# Minibinder substitutions against an FCP1 homology domain

The target is an FCP1 homology domain-containing protein from Candidatus Lambdaproteobacteria.

Target sequence: MKPTVLALDLEGTLFARQGRLIIPRPGLHDFLEFCFKQFERVVVYTLLSADSALMVVQSLVESGAAPKVFLEQFEYIEGPGGYKDLNSVENADEVWLVDDSPSVIHPEQRDRWIPIQSYRPPPQYSSFGETVAPIDSELSRVQSLLETRLLAK

Starting binder: SERRRRDRAIGYTGGPEGHRAIMRRLKADLSPEARVKVLRRQLRAAPNSPNADIKREALREAEREARAQ

This is the structural model for those sequences.
Amino acid sequence: MKPTVLALDLEGTLFARQGRLIIPRPGLHDFLEFCFKQFERVVVYTLLSADSALMVVQSLVESGAAPKVFLEQFEYIEGPGGYKDLNSVENADEVWLVDDSPSVIHPEQRDRWIPIQSYRPPPQYSSFGETVAPIDSELSRVQSLLETRLLAK
Amino acid sequence: SERRRRDRAIGYTGGPEGHRAIMRRLKADLSPEARVKVLRRQLRAAPNSPNADIKREALREAEREARAQ
């Protein structure tokens, strides 16, 4: 029997870029630990090239923002210029995709999409001279959603 | 291309030196067995990329190290 595969987007979903800085989303480490514990197979499905995706994952692990298993079991699927077709994921009974971009979701596969708001880290300071860091709890919400879907299987 | 623009935005240059730096970091981060798995998956996903030869060299090194363990 082939398991359910969890597919994860990278930019906008797990991290955001500020200049050349890779800013991990709040709760990333715990979310990824959950993913690799609960899913036999976790894949990165991204528009980034294979080398860029590997470099991002290396940076997240090396900084401690992601668990080492994310790199140790790194699996990459190249995102096309169009839809991220989930039927293209080999050796899977079912694929669920966590992605912040509705434009990459195949119209016939929206029931396998887990929406997440794009991660937008705050600037270093506000116009009032004080750094404001709004709470981003999207990874915690998605984890709860995934837990519910796993129980319903 | 959009992929190339996204790569440059996160600081990936795409040249041979950049790719060798990625391979050195992978060697520092992972056991030979884990490197074999990651590199085989990378090459399967992009077998004809400009940097595939650098990855094949790194894979051969990891395979030798895994056998020597």

All structures and binding effects described here are computed predictions, not measurements.

## Histidine 19 to leucine

Changing the binder's histidine 19 to leucine gives a variant that is superior by the score. In helix 2, His19 hydrogen-bonds to the target's Asp51 and rests against it, whereas leucine only grazes it. That bond is apparently dispensable, and leucine may help by favoring the helix. This variant becomes the parent.

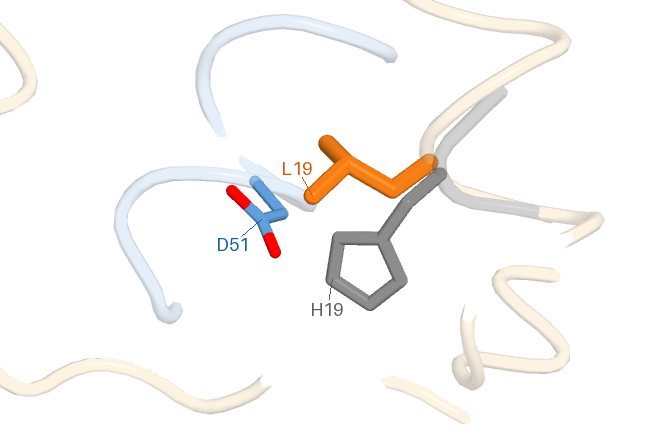
Histidine 19 to leucine beside Asp51, with the old side chain gray, the new one orange and target residues blue. Only one of the repeated predictions is pictured each time, with dashes for its possible hydrogen bonds; the text counts only contacts that most of the models share.

## Arginine 41 to glutamate

With arginine 41 to glutamate, the score is far inferior to the parent's. Arg41, in helix 3, hydrogen-bonds to the target's Gln73 backbone and lies against Glu75. Glutamate bonds to the backbone of the target's Tyr76 instead, as does the binder's Arg44, but puts a negative charge beside Glu75. Repulsion probably outweighs the new bonds, and the binder's Ile22 and Asp29 each lose a contact too.

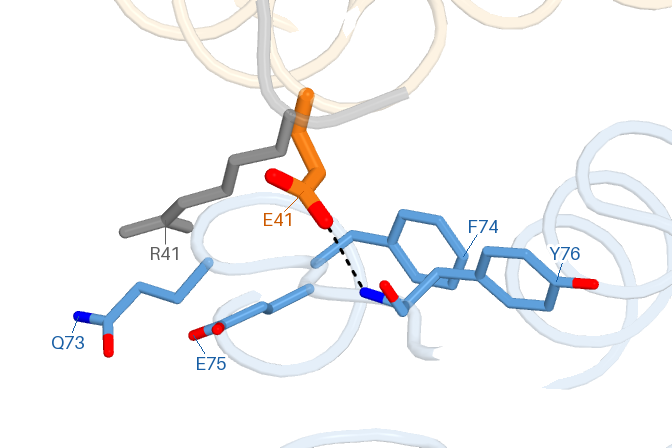
Arginine 41 to glutamate, with target residues Gln73 through Tyr76.

## Leucine 30 to tyrosine

Leucine 30 to tyrosine is also far inferior by the score. This binder loop residue normally nestles against the target's Leu71 and Glu72. The variant cannot be placed reliably, so I can only infer that the larger, more polar ring fits poorly.

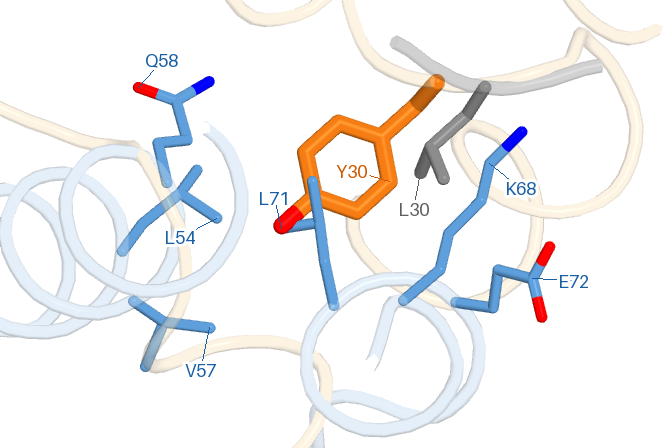
Leucine 30 to tyrosine, overlaid on the parent's pose near target Leu71 and Glu72.

## Arginine 25 to lysine

Swapping arginine 25 for lysine leaves the score essentially level. From helix 2, Arg25 touches the target's Gln58, hydrogen-bonds to Ser59 and forms a salt bridge with Glu62. Lysine retains only its pairing with Glu62, suggesting that a long, positive side chain is enough. The parent keeps arginine.

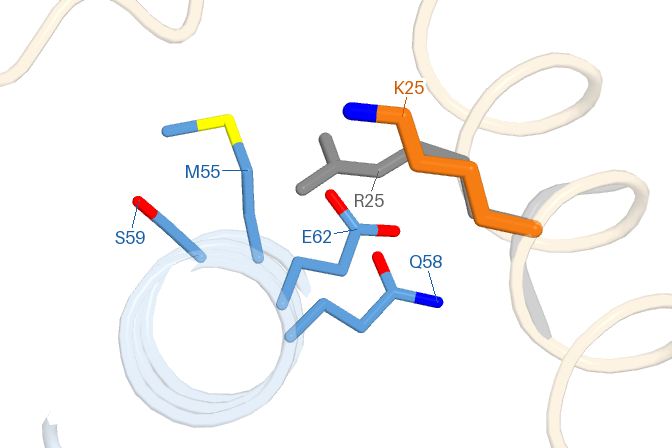
Arginine 25 to lysine, with target Gln58, Ser59 and Glu62.

## Alanine 9 to lysine

The alanine 9 to lysine variant scores as far inferior. Ala9, in helix 1, sits against the target's Arg17. Lysine would bring both bulk and like charge to that arginine, but no dependable pose emerges to show whether either is responsible.

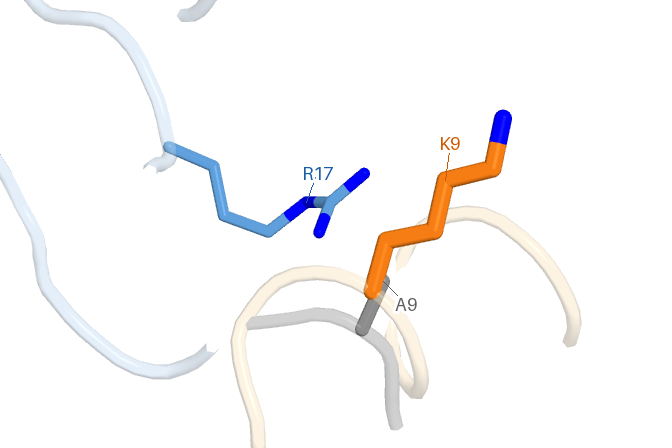
Alanine 9 to lysine beside target Arg17.

## Aspartate 29 to glutamate

Aspartate 29 to glutamate ties with the parent by the score. Both helix 2 residues touch the target's Leu71 and hydrogen-bond through their backbone to Lys68. Glutamate avoids aspartate's close approach to the like-charged Glu62, and the binder's Arg6 gains a salt bridge with target Glu11. Neither brings a clear benefit, so aspartate stays.

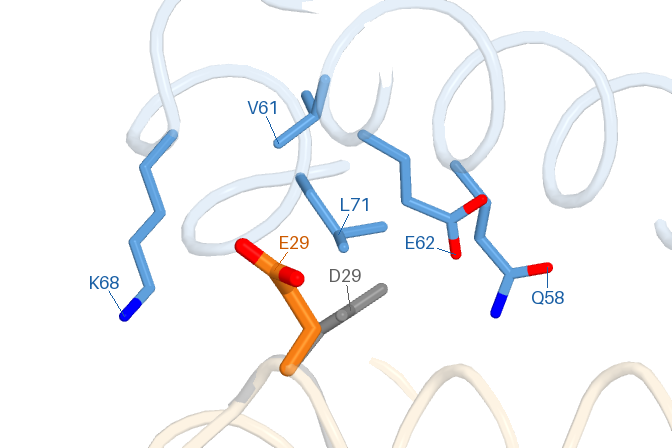
Aspartate 29 to glutamate, with target Glu62, Lys68 and Leu71.

## Alanine 9 to leucine

Replacing alanine 9 with leucine makes the design far inferior by the score, and its pose becomes uncertain. Leucine is uncharged and suits helices, so its bulk may be the trouble where the binder's methyl group met the target's Arg17.

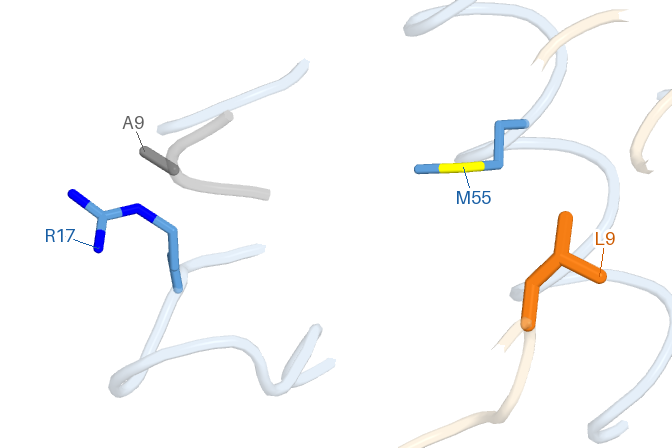
Alanine 9 to leucine, overlaid on the parent's pose near target Arg17 and Met55.

## Lysine 55 to aspartate

For lysine 55 to aspartate, the result is a far inferior score. Lys55 reaches from helix 4 to form a salt bridge with the target's Asp51. The variant has no trustworthy pose, plausibly because the substitution turns that attraction into repulsion.

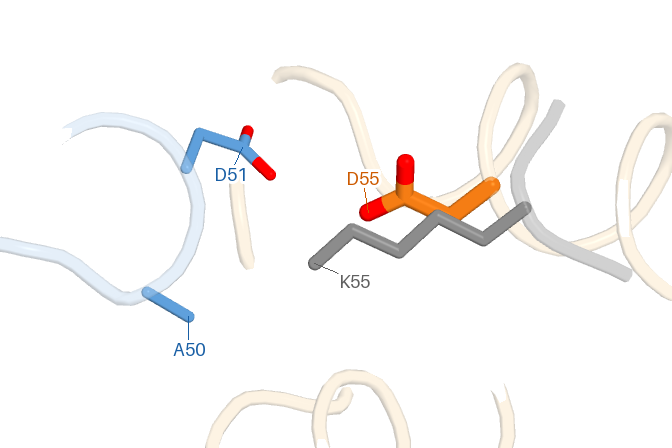
Lysine 55 to aspartate, with target Ala50 and Asp51.

## Glycine 15 to aspartate

Glycine 15 to aspartate comes out superior by the score. Neither residue makes lasting contact with the target from this binder loop, although the binder's Arg44 gains a salt bridge with target Glu90. Aspartate might steady the loop, but the contacts do not establish a cause. The new parent carries Leu19 and Asp15.

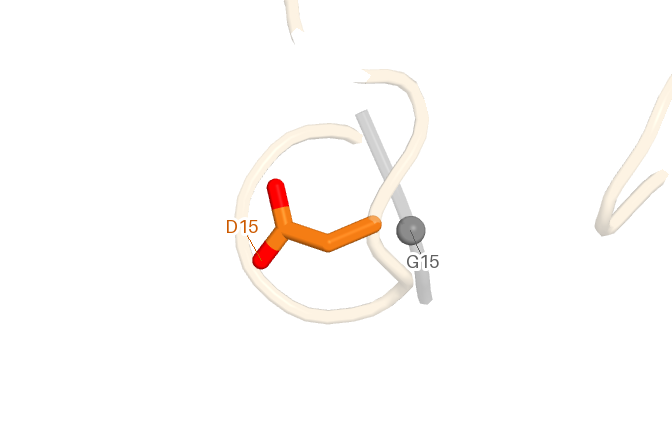
Glycine 15 to aspartate, with no target residue close enough to draw.

## Aspartate 7 to asparagine

By the score, aspartate 7 to asparagine is far inferior to the new parent. Asp7, in helix 1, hydrogen-bonds to the backbone of the target's Ser49 and to the side chains of Ser49 and Ser52. Asparagine is similar in size, yet yields no reliable pose. The site probably needs a charged carboxylate with two accepting oxygens.

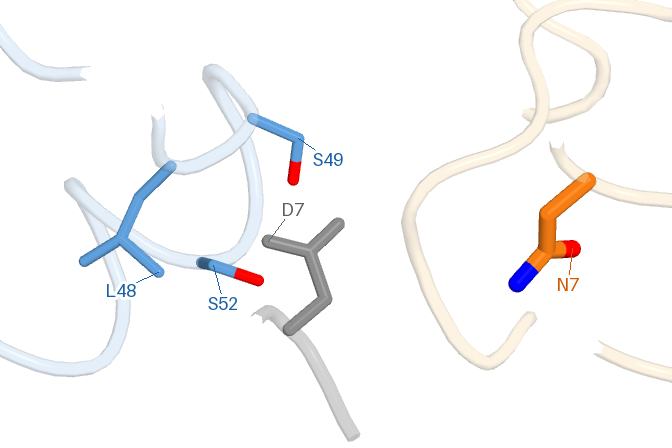
Aspartate 7 to asparagine, overlaid on the parent's pose near target Ser49 and Ser52.

## Alanine 9 to glutamate

The score ranks alanine 9 to glutamate as inferior. Glutamate keeps the contact with the target's Arg17 and adds a salt bridge, but the binder's Asp7 and Leu19 lose their packing against target Ser52 and Asp51, respectively. Opposite charge seems to compensate only partly for a longer side chain.

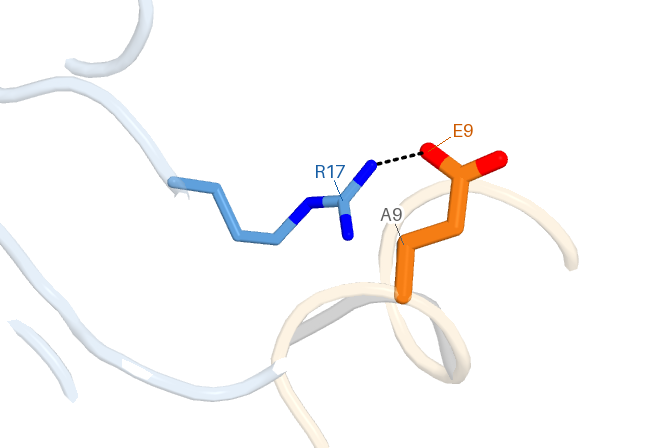
Alanine 9 to glutamate beside target Arg17.

## Arginine 25 to isoleucine

Arginine 25 to isoleucine proves far inferior by the score, with no convincing placement on the target. Short, branched and nonpolar, isoleucine cannot form the salt bridge to target Glu62 that arginine and lysine share, which may explain the drop.

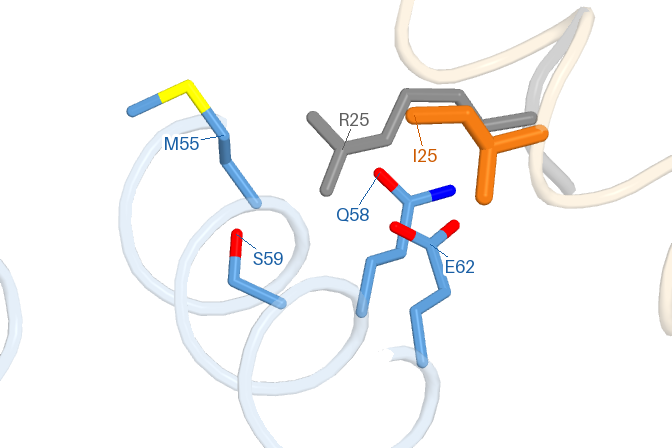
Arginine 25 to isoleucine, overlaid on the parent's pose near target Gln58, Ser59 and Glu62.

## Valine 38 to aspartate

A far inferior score follows from valine 38 to aspartate. Val38, in helix 3, rests on the target's Phe74. The variant's pose is unresolved, but burying a carboxylate against this hydrophobic patch would likely be costly.

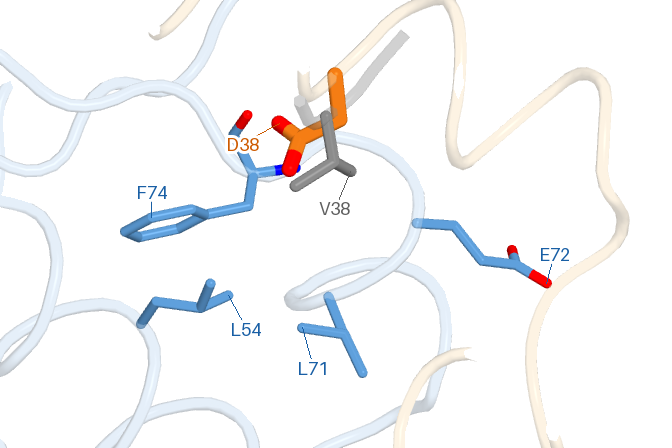
Valine 38 to aspartate, overlaid on the parent's pose near target Leu54, Leu71 and Phe74.

## Lysine 55 to alanine

Lysine 55 to alanine scores about even with the parent. Alanine gives up the salt bridge to target Asp51 and makes no lasting contact of its own. The bridge therefore looks optional, and aspartate's penalty here probably came from repulsion or its poor fit in a helix. Lysine is retained.

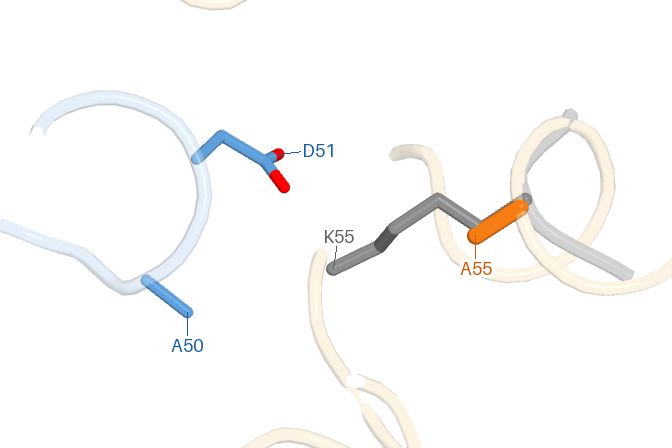
Lysine 55 to alanine, with target Ala50 and Asp51.

## Aspartate 7 to serine

Substituting aspartate 7 with serine is far inferior by the score, and the pose is again unreliable. One short hydroxyl probably cannot reproduce the network with the target's Ser49 and Ser52. Together with asparagine, this suggests that polarity alone is insufficient.

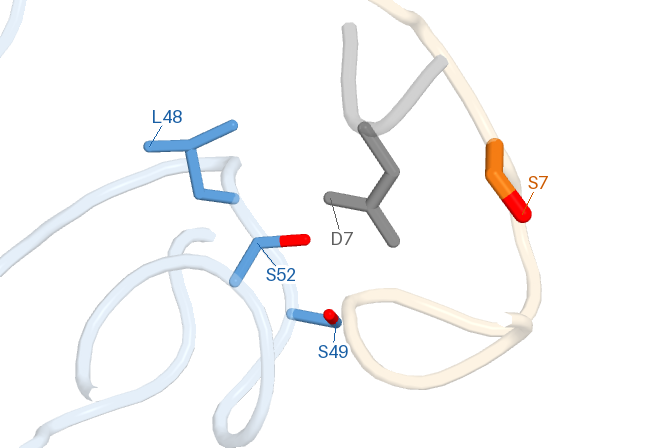
Aspartate 7 to serine, overlaid on the parent's pose near target Ser49 and Ser52.

## Arginine 6 to tyrosine

Arginine 6 to tyrosine leaves the design far inferior by the score. Both residues lean from helix 1 onto the target's Leu47, and the only contact lost is the binder's Asp7 packing against target Ser52. That hardly explains so large a drop. Positive charge may matter near target Glu11, which Arg6 pairs with in some models.

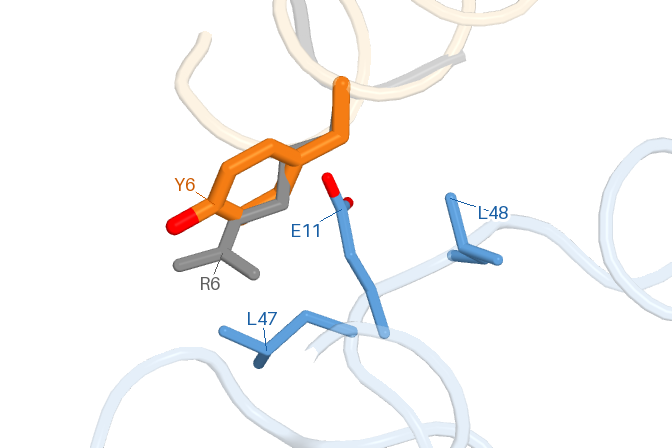
Arginine 6 to tyrosine, with target Glu11, Leu47 and Leu48.

## Alanine 9 to glycine

Alanine 9 to glycine earns a far inferior score and no credible pose. Glycine removes the methyl group that meets the target's Arg17 and tends to loosen helices. Since larger residues also lose ground, this position seems to want something both small and helix-forming.

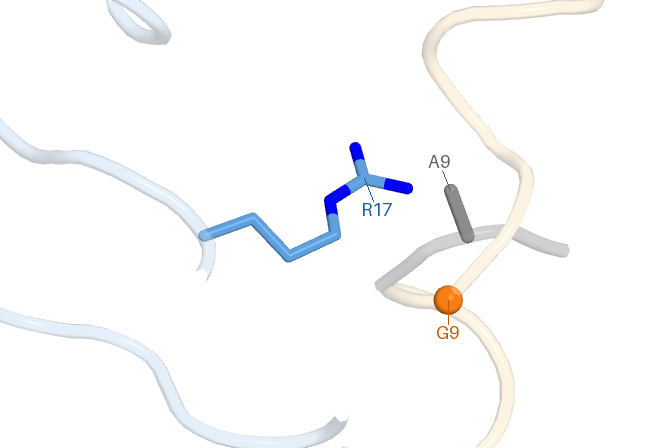
Alanine 9 to glycine beside target Arg17.

## Arginine 25 to lysine in the Asp15 parent

Arginine 25 to lysine is again comparable to the parent by the score. Lysine keeps the target's Gln58 contact and Glu62 salt bridge but loses the Ser59 hydrogen bond. The binder's Asp7 and Asp29 also ease away from target Ser52 and Glu62, respectively. The charge pair again seems sufficient, and the parent is unchanged.

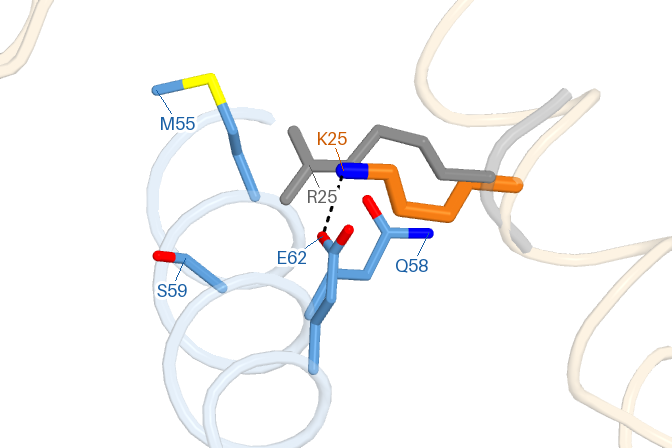
Arginine 25 to lysine, with target Met55, Gln58, Ser59 and Glu62.

## The best design and what this target favors

The best design combines histidine 19 to leucine with glycine 15 to aspartate. It is far superior to the starting binder by the score, and its interface is predicted with confidence.

Final binder: SERRRRDRAIGYTGDPEGLRAIMRRLKADLSPEARVKVLRRQLRAAPNSPNADIKREALREAEREARAQ

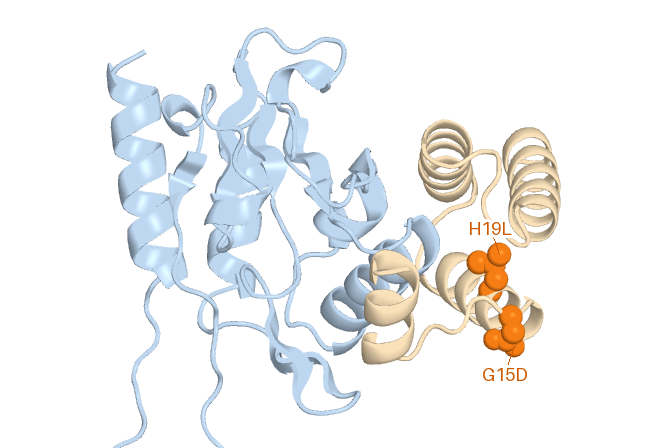
The final complex, with the target pale blue, the binder pale orange and the substituted side chains as orange spheres.

In the binder's helix 1, the predictions favor aspartate at 7 for the target's Ser49 and Ser52, alanine at 9 against Arg17, and arginine over tyrosine at 6. Further along, they favor arginine or lysine at 25 for the target's Glu62, arginine at 41 beside Glu75, and aliphatic residues at 30 and 38 against Leu71 and Phe74. The binder's Arg3, Ile10, Tyr12, Ile22, Leu26, Gln42 and Ala45 also support the modelled interface but remain untested.

Leucine at binder position 19 and aspartate at 15 are favored despite little direct contact, while 29 tolerates glutamate and 55 tolerates alanine. The predictions argue against acids at 38, 41 or 55, an aromatic ring at 30, neutral replacements at 7 or 25, and either enlarging Ala9 or trimming it to glycine.